User: How can a binder grip a site that combines a strand's backbone hydrogen-bonding groups, a partly greasy helix and scattered charges? The target is an anti-anti-sigma factor from Azoarcus, and the binder is a nanobody.

Target: MSHPADTDQPDAEDRLRVALTGDVDIYAAETLKAQLLDQLLRTRVLELDLAEVSLIDTAGMQILVLLKRTAEREGRELRLSQHSATAAEAIQFLGLGPFFGDPLPIQPQWT

Starting binder: DVQLVESGGGLVQPGGSLRLSCAASESSLKDPAMAWYRQGPGEQRELVAVIIKKSMSIYADSVKGRFTISRDNAKNMVYLLMSNLRPEDTAVYYCNRVPSGPWGQGTQVTVSS

Computed backbone of the complex, before any changes:
């Protein structure tokens, strides 16, 4: 007889993807924290599309670090994707690539 | 008492456009972050878009590229321009302040051929 369906059947809350547009900075930090923590706690996987991020300052990076630590503590997953050059550079400059664990665009090898 | 009044909903064909408006009854909230949510039949309320101060926005992936959130602080208005509407966009749309403030009454958007 036929096998049960083996296609994915994700629940509506298994994965959320949101796009961030503009500056992830101190002026956005409280709202970003509130909104993205809420979304993170509603799903097993939260993906942040960073393609249109124009700036990440220290406060913005701290919010992303908080989200990653919260995801790990709560048994959830945070994924960063589609990094703009500016977003990738900020993560690489601070040595946070291994901490987040998402692929980053390749940088030139020289300094 | 801060009240939020959503308007601009209606019946529209797939591919159509609508602009939703959110009026705040009080102007004392200097440049608050504002959000649109929606709730479809039998579904949970979900985030649609957030606008933060000068140039930061958040969009649900399902609406990115089709919806644009904007604001006019002089008029205490927040807008959601919806284009290329699809049947799955059918929902009651709510605006709210961030972090969560009082909810408005919502405005119904129905996309049907």
């Amino acid at each position: 007889m036929s096998h049960p369906a083996d296609t994915d059947q994700p629940d509506a809350e298994d994965r959320l993807r949101v796009a961030l547009t503009g500056d992830v900075d101190i002026y956005a930090a409280e709202t970003l924290k509130a909104q993205l923590l809420d979304q993170l706690l509603r799903t097993r996987v939260l993906e942040l599309d960073l393609a249109e991020v124009s700036l990440i300052d220290t406060a913005g990076m701290q919010i992303l670090v908080l989200l990653k630590r919260t995801a790990e503590r709560e048994g959830r997953e945070l994924r960063l994707s589609q990094h703009s050059a500016t977003a990738a550079e900020a993560i690489q400059f601070l040595g946070l690539g291994p901490f987040f664990g998402d692929p980053l665009p390749i940088q030139p090898q020289w300094t | 008492d801060v009240q939020l009044v959503e308007s601009g909903g209606g019946l529209v064909q797939p591919g159509g456009s609508l602009r939703l408006s959110c009026a705040a009854s009080e102007s004392s909230l200097k440049d608050p972050a504002m959000a649109w949510y929606r709730q479809g039949p039998g579904e949970q309320r979900e985030l649609v878009a957030v606008i933060i101060k000068k140039s930061m926005s958040i969009y649900a992936d399902s609406v990115k590229g089709r919806f644009t959130i904007s604001r006019d602080n002089a008029k205490n208005m927040v807008y959601l321009l919806m284009s290329n509407l699809r049947p799955e966009d059918t929902a009651v749309y709510y605006c709210n302040r961030v972090p969560s403030g009082p909810w408005g009454q919502g405005t119904q958007v129905t996309v049907s051929s």

Model: It must replace the hydrogen bonds that buried groups lose with water, and cover nonpolar surface without crowding it. All structures and binding effects here are computed, not measured. Numbering is sequential along each chain, with no antibody scheme. Each design alters the current lead, initially the starting binder, and its swaps carry forward only if it takes the lead.

User: Evaluate the effect of p.Ser57Gly/p.Tyr59His/p.Val98Ile on affinity.

Model: Predicted affinity falls sharply. Binder Ser57 and Tyr59, in CDR2, originally pair backbones with target Thr21 and Ala19, while CDR3's Val98 rests against the target helix. The variant has no reliable placement, leaving the cause open.

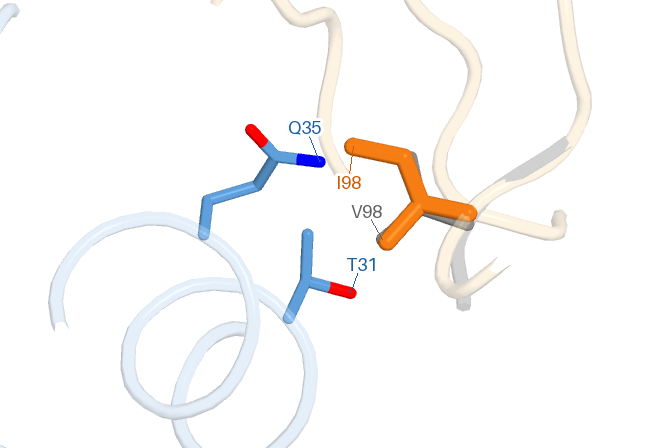
Swap p.Val98Ile on the earlier pose, with the old side chain gray, the new orange, and target Thr31 and Gln35 blue. Only one of the repeated predictions is pictured each time, with dashes for its possible hydrogen bonds; only those that persist from model to model count as bonds in the text.

User: Explain what p.Ile52Val/p.Ser57Thr does to binding.

Model: It greatly enhances predicted binding and becomes the current lead. Binder Val52 still meets target Ala28 and Thr31, and Thr57 keeps the strand bond. Binder Arg45 and Pro99 gain contacts with target Arg42 and Asp38. Smaller valine may fit better, and threonine favors strands, but their contributions cannot be separated.

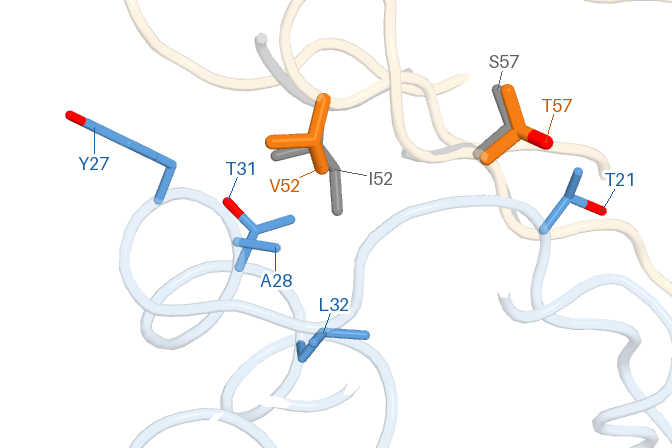
Swaps p.Ile52Val/p.Ser57Thr near target Thr21, Ala28 and Thr31.

User: Is p.Ser55Lys/p.Pro99Thr stronger or weaker than the current lead?

Model: Much weaker, by prediction. In CDR2, Lys55 forms a salt bridge with target Asp23, which serine only grazes. However, binder position 99 loses target Asp38, and binder Met56 leaves target Leu20, perhaps outweighing that gain.

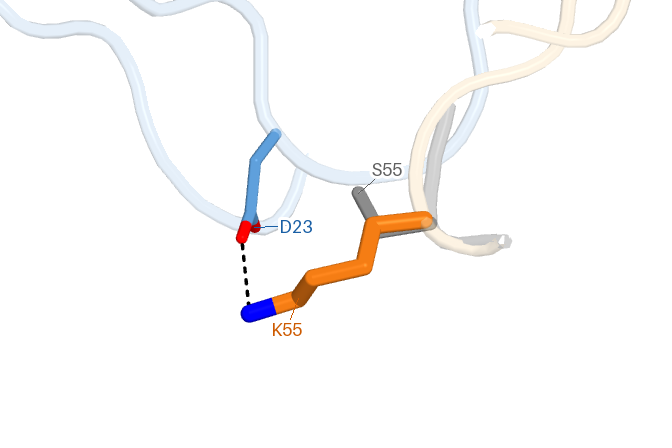
Swap p.Ser55Lys beside target Asp23.

User: Does p.Ser55Lys/p.Met56Leu/p.Pro99Thr loosen the binder's hold?

Model: Yes, the modelled hold is greatly reduced. Binder Lys55 bridges target Asp23 and Asp25, but Leu56 drops methionine's contacts with target Leu20 and Ala28, and Thr99 again disengages. Exposed charge pairs may compensate poorly for lost packing.

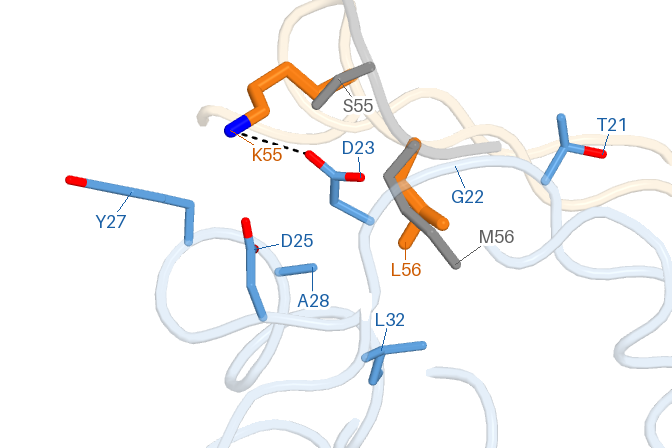
Swaps p.Ser55Lys/p.Met56Leu near target Asp23, Asp25 and Leu32.

User: How does p.Pro32Asp/p.Tyr59Gly affect affinity?

Model: Computed affinity drops steeply. Position 32, in CDR1, has no lasting contact either way. Binder Gly59 keeps its backbone bond, but framework Lys64 loses target Ala19 and Glu52. Both swaps could make the backbone more flexible.

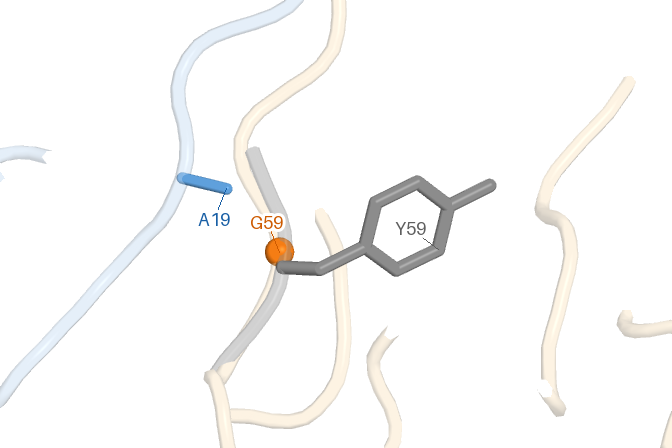
Swap p.Tyr59Gly beside target Ala19.

User: What does p.Lys53Ile/p.Val98Tyr do to binding?

Model: It severely impairs predicted binding. Binder Lys53 and Val98 only brush target Tyr27 and Gln35, and the variant yields no dependable complex, so contacts do not explain the loss.

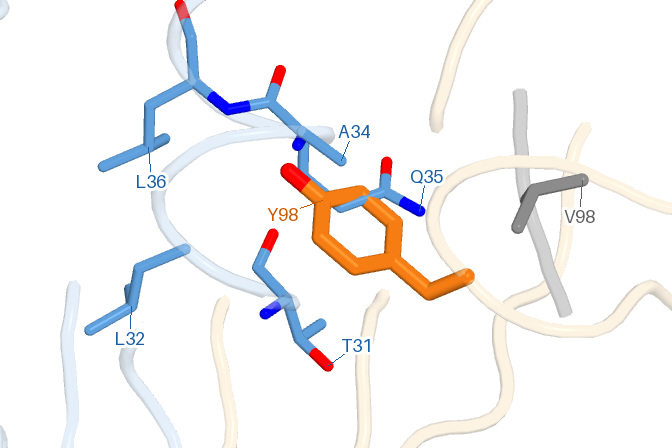
Swap p.Val98Tyr on the earlier pose, near target Thr31 and Gln35.

User: Does p.Val52Ile/p.Ser55Ala make a stronger binder or a weaker one?

Model: A far weaker one is predicted, with uncertain docking. Binder Ser55 contributes little contact, while Val52 sits against target Ala28 and Thr31. Isoleucine may fit less well, although the starting binder accommodates it.

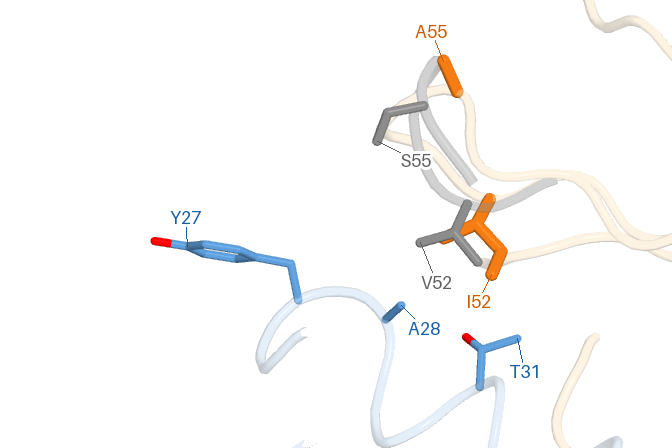
Swaps p.Val52Ile/p.Ser55Ala with target Tyr27, Ala28 and Thr31.

User: Does p.Ser55Ala/p.Met56Arg/p.Pro99Arg reduce the hold?

Model: Yes, the expected hold is far weaker, and no clear arrangement emerges. Binder Met56 normally lies among target Leu20, Ala28 and Leu32, a nonpolar patch probably unsuited to arginine. Replacing binder Pro99, against target Asp38, could also matter.

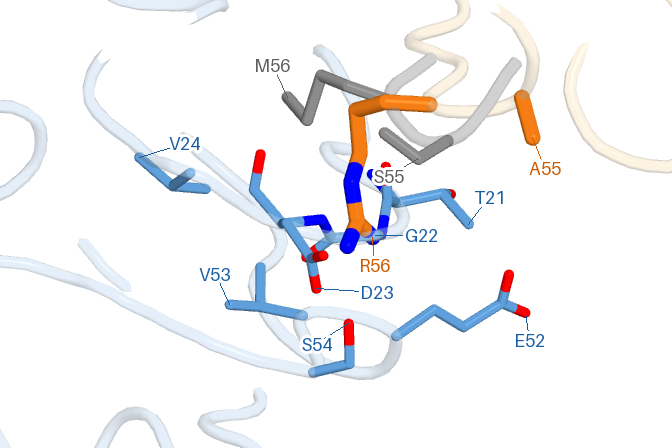
Swaps p.Ser55Ala/p.Met56Arg on the earlier pose, near target Gly22, Asp23 and Val24.

User: Evaluate the affinity of p.Lys53Thr/p.Ser55Lys.

Model: Predicted affinity increases, making this the current lead. Two marginal CDR2 positions now engage: Thr53 nestles against target Tyr27 and Ala28, and Lys55 pairs backbones with target Asp23. These gains seem to outweigh the contacts lost by binder Arg45 and Pro99.

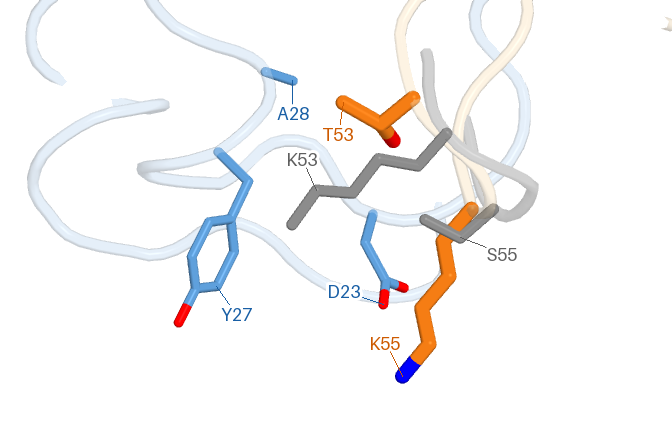
Swaps p.Lys53Thr/p.Ser55Lys with target Asp23, Tyr27 and Ala28.

User: Explain how p.Lys55Phe/p.Thr57Pro/p.Tyr59Phe affects binding.

Model: It greatly impairs modelled binding, leaving no trustworthy placement. In the current lead, all three positions bond to the target's backbone. Proline lacks an amide hydrogen and plausibly disrupts that pairing, though it is not tested alone.

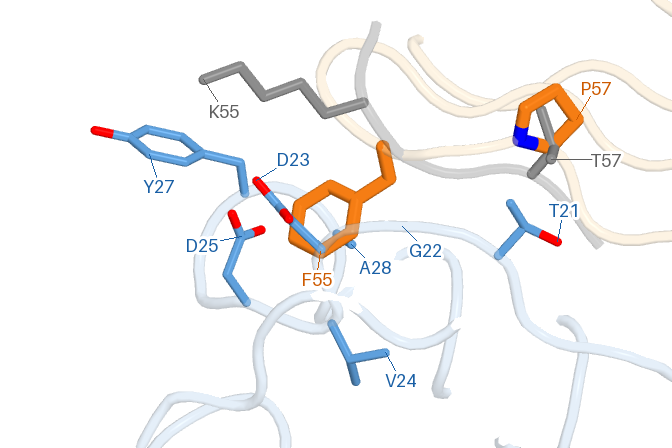
Swaps p.Lys55Phe/p.Thr57Pro on the earlier pose, near target Thr21 and Asp23.

User: Which describes p.Val52Leu/p.Lys55Arg, stronger or weaker?

Model: Much weaker in the predictions, with its position unresolved. Leucine might crowd target Ala28 and Thr31 where valine fits, or arginine might unsettle the loop at target Asp23.

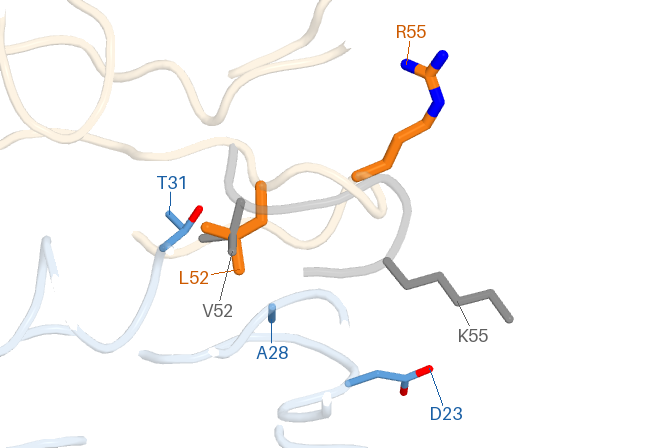
Swaps p.Val52Leu/p.Lys55Arg on the earlier pose, near target Asp23, Ala28 and Thr31.

User: Does p.Met56Tyr/p.Tyr59Glu weaken the grip?

Model: Yes, the computed grip weakens greatly, without a reliable structure. A rigid ring may not follow methionine between target Leu20, Val24 and Leu32, and glutamate brings charge beside target Ala19.

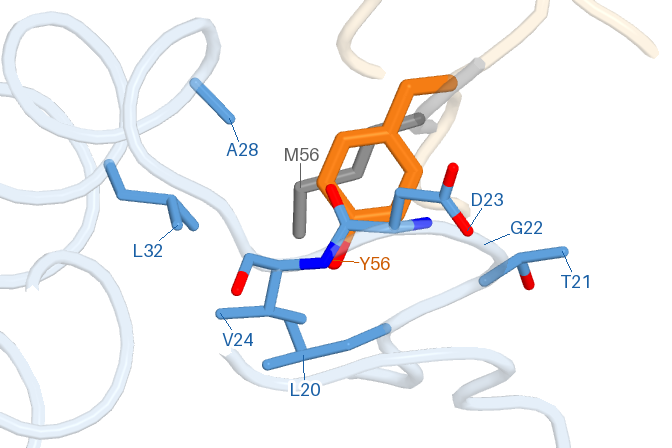
Swap p.Met56Tyr on the earlier pose, near target Leu20, Val24 and Leu32.

User: What happens to affinity with p.Ala33Asn/p.Val52Asn/p.Lys55Arg?

Model: Predicted affinity plunges, and the binder shifts. Its positions 33 and 52 trade packing against target Thr31 for hydrogen bonds to target Leu94 and Phe93 backbones, while Arg55 disengages. Polar amides may suit the original snug contact poorly.

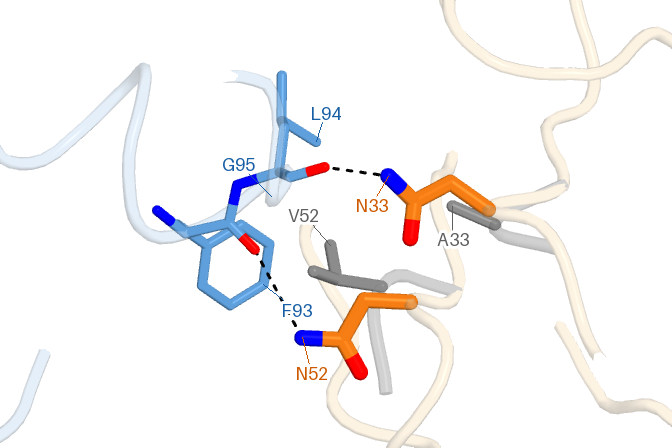
Swaps p.Ala33Asn/p.Val52Asn near target Phe93 and Leu94, with the old binder overlaid on the new pose.

User: What does p.Thr53Ser/p.Val98Asp do to binding?

Model: It leaves predicted binding about unchanged, so the current lead stays. Binder Ser53 preserves contact with target Tyr27 and Ala28. Binder Asp98 loses target Thr31, perhaps offset by extra CDR2 packing along the helix.

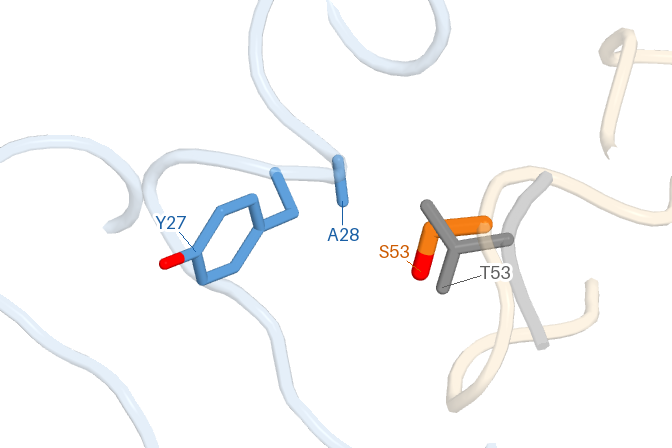
Swap p.Thr53Ser beside target Tyr27 and Ala28.

User: Is p.Thr53Ala/p.Tyr59Asp a stronger or weaker binder?

Model: Far weaker, as modelled. Binder Ala53 loses target Tyr27 and Ala28, and binder Lys55 loses its backbone bond to target Asp23. Binder Asp59 stays paired, although aspartate generally suits strands poorly.

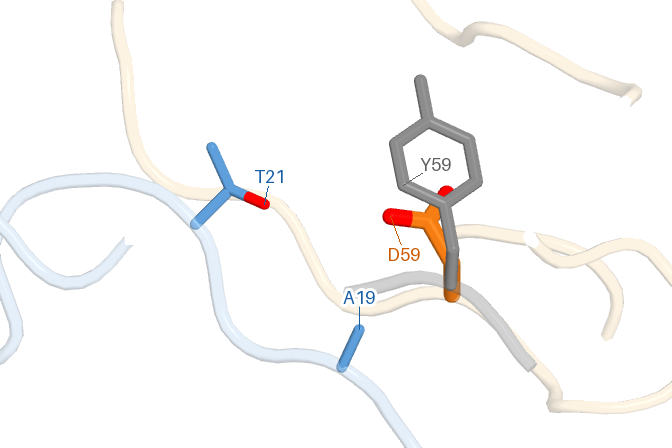
Swap p.Tyr59Asp near target Ala19 and Thr21.

User: Does p.Met56Leu/p.Tyr59Gly reduce the hold?

Model: No, the predicted hold is essentially unaffected, and the current lead stays. Binder Leu56 gives up target Leu20 and Val24 but keeps Leu32, and Gly59 still bonds to target Ala19. Their earlier setbacks may therefore reflect accompanying swaps or a different background.

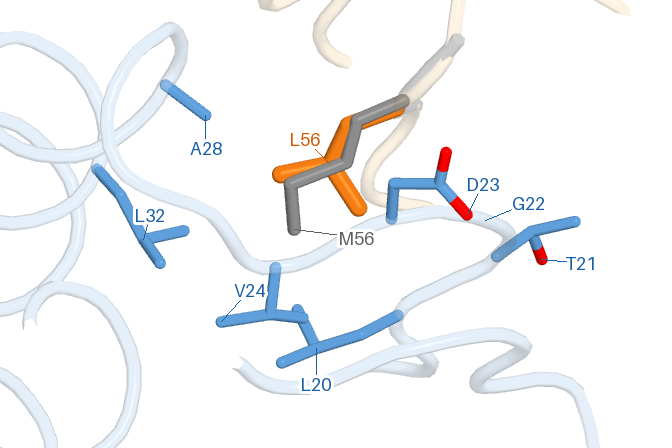
Swap p.Met56Leu near target Leu20, Asp23 and Leu32.

User: Evaluate the effect of p.Tyr59Trp/p.Val98Gly/p.Pro99Thr on affinity.

Model: Computed affinity increases, and this becomes the current lead. Binder Trp59 maintains the strand pairing. In CDR3, Gly98 trades packing against target Thr31 for a backbone hydrogen bond to target Gln35, and Thr99 now meets target Gln35 and Asp38. Glycine may let the loop seat a threonine that previously found no partner.

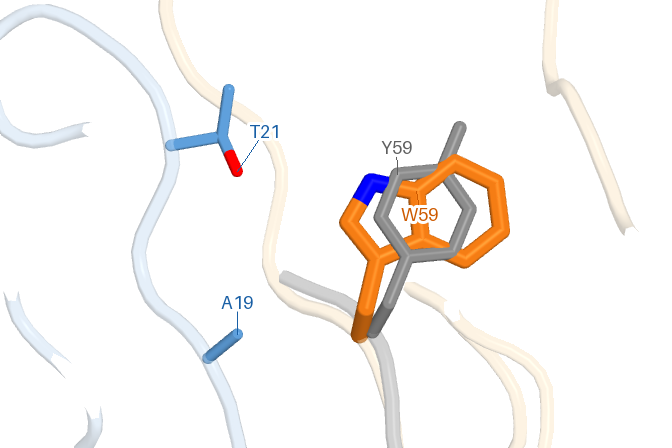
Swap p.Tyr59Trp near target Ala19 and Thr21.

User: Explain what p.Met56His/p.Thr57Asn does to binding.

Model: It strongly impairs predicted binding, despite new hydrogen bonds to target Thr21, Asp23 and Asp25. Binder His56 abandons target Leu20, Val24 and Leu32, and binder Thr53 loses its packing. Polar bonds apparently cannot replace that nonpolar contact.

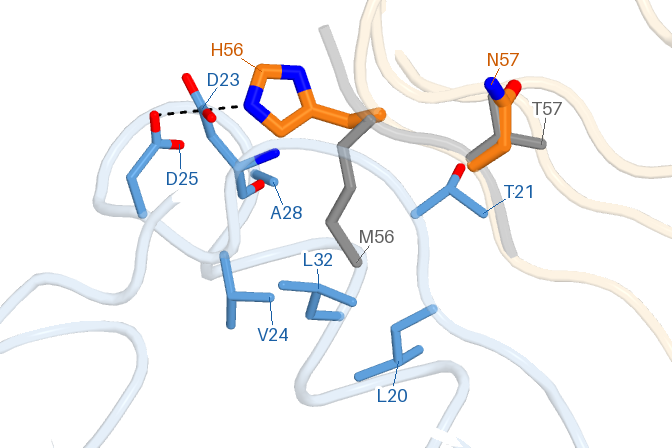
Swaps p.Met56His/p.Thr57Asn with target Thr21, Asp23 and Asp25.

User: Is p.Ala35Ile/p.Lys55His/p.Thr99Trp stronger or weaker?

Model: Much weaker, by prediction. Binder Ile35 and His55 keep their predecessors' contacts, but Trp99 loses target Asp38, and framework Tyr37 and Arg45 lose hydrogen bonds to target Gln35 and Arg42. Added bulk may disturb the fit along the helix.

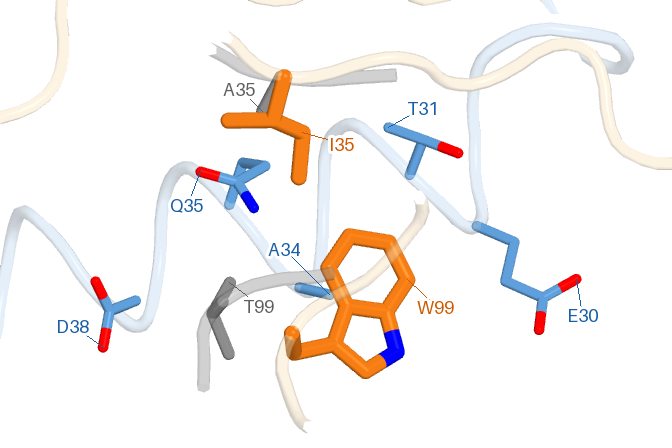
Swaps p.Ala35Ile/p.Thr99Trp near target Gln35 and Asp38.

User: Which design is best overall, and what does this target want?

Model: The best carries p.Ile52Val/p.Lys53Thr/p.Ser55Lys/p.Ser57Thr/p.Tyr59Trp/p.Val98Gly/p.Pro99Thr. It is predicted to bind far better than the start, with a confidently modelled interface.

Final binder: DVQLVESGGGLVQPGGSLRLSCAASESSLKDPAMAWYRQGPGEQRELVAVIVTKKMTIWADSVKGRFTISRDNAKNMVYLLMSNLRPEDTAVYYCNRGTSGPWGQGTQVTVSS

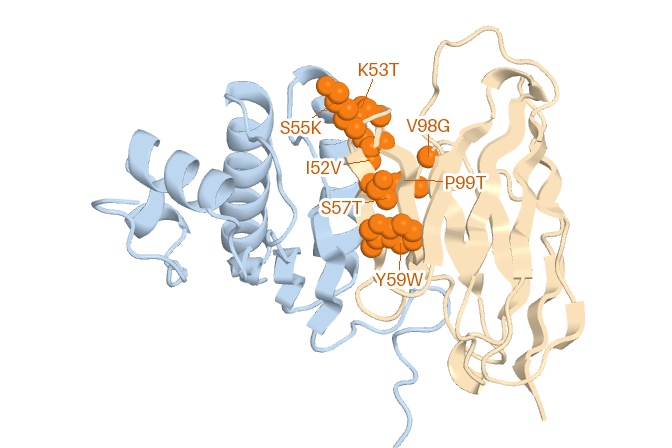
The final complex, with the target pale blue, the binder pale orange and side chains changed from the start as orange spheres.

The predictions favor backbone pairing of binder positions 55, 57, 59 and 61 with target Asp23, Thr21, Ala19 and Arg17. Lysine at 55 and threonine at 57 suit this arrangement, while 59 can accept tryptophan, tyrosine or sometimes glycine. Binder Asp61 and Lys64 add salt bridges to target Arg17 and Glu52.

They also favor compact binder residues against the helix: Ala33, Val52, and threonine or serine at 53. A flexible nonpolar side chain at 56 joins binder Ile58 over the target's greasy patch. Binder Tyr37, Arg45, Gly98 and Thr99 hold the stretch containing target Gln35, Asp38 and Arg42.

The predictions disfavor designs with larger or polar residues at 52, charged or aromatic ones at 56, proline at 57, acids at 59 or bulk in CDR3. These are inferences from combined swaps, but they suggest protecting close packing before adding polar bonds.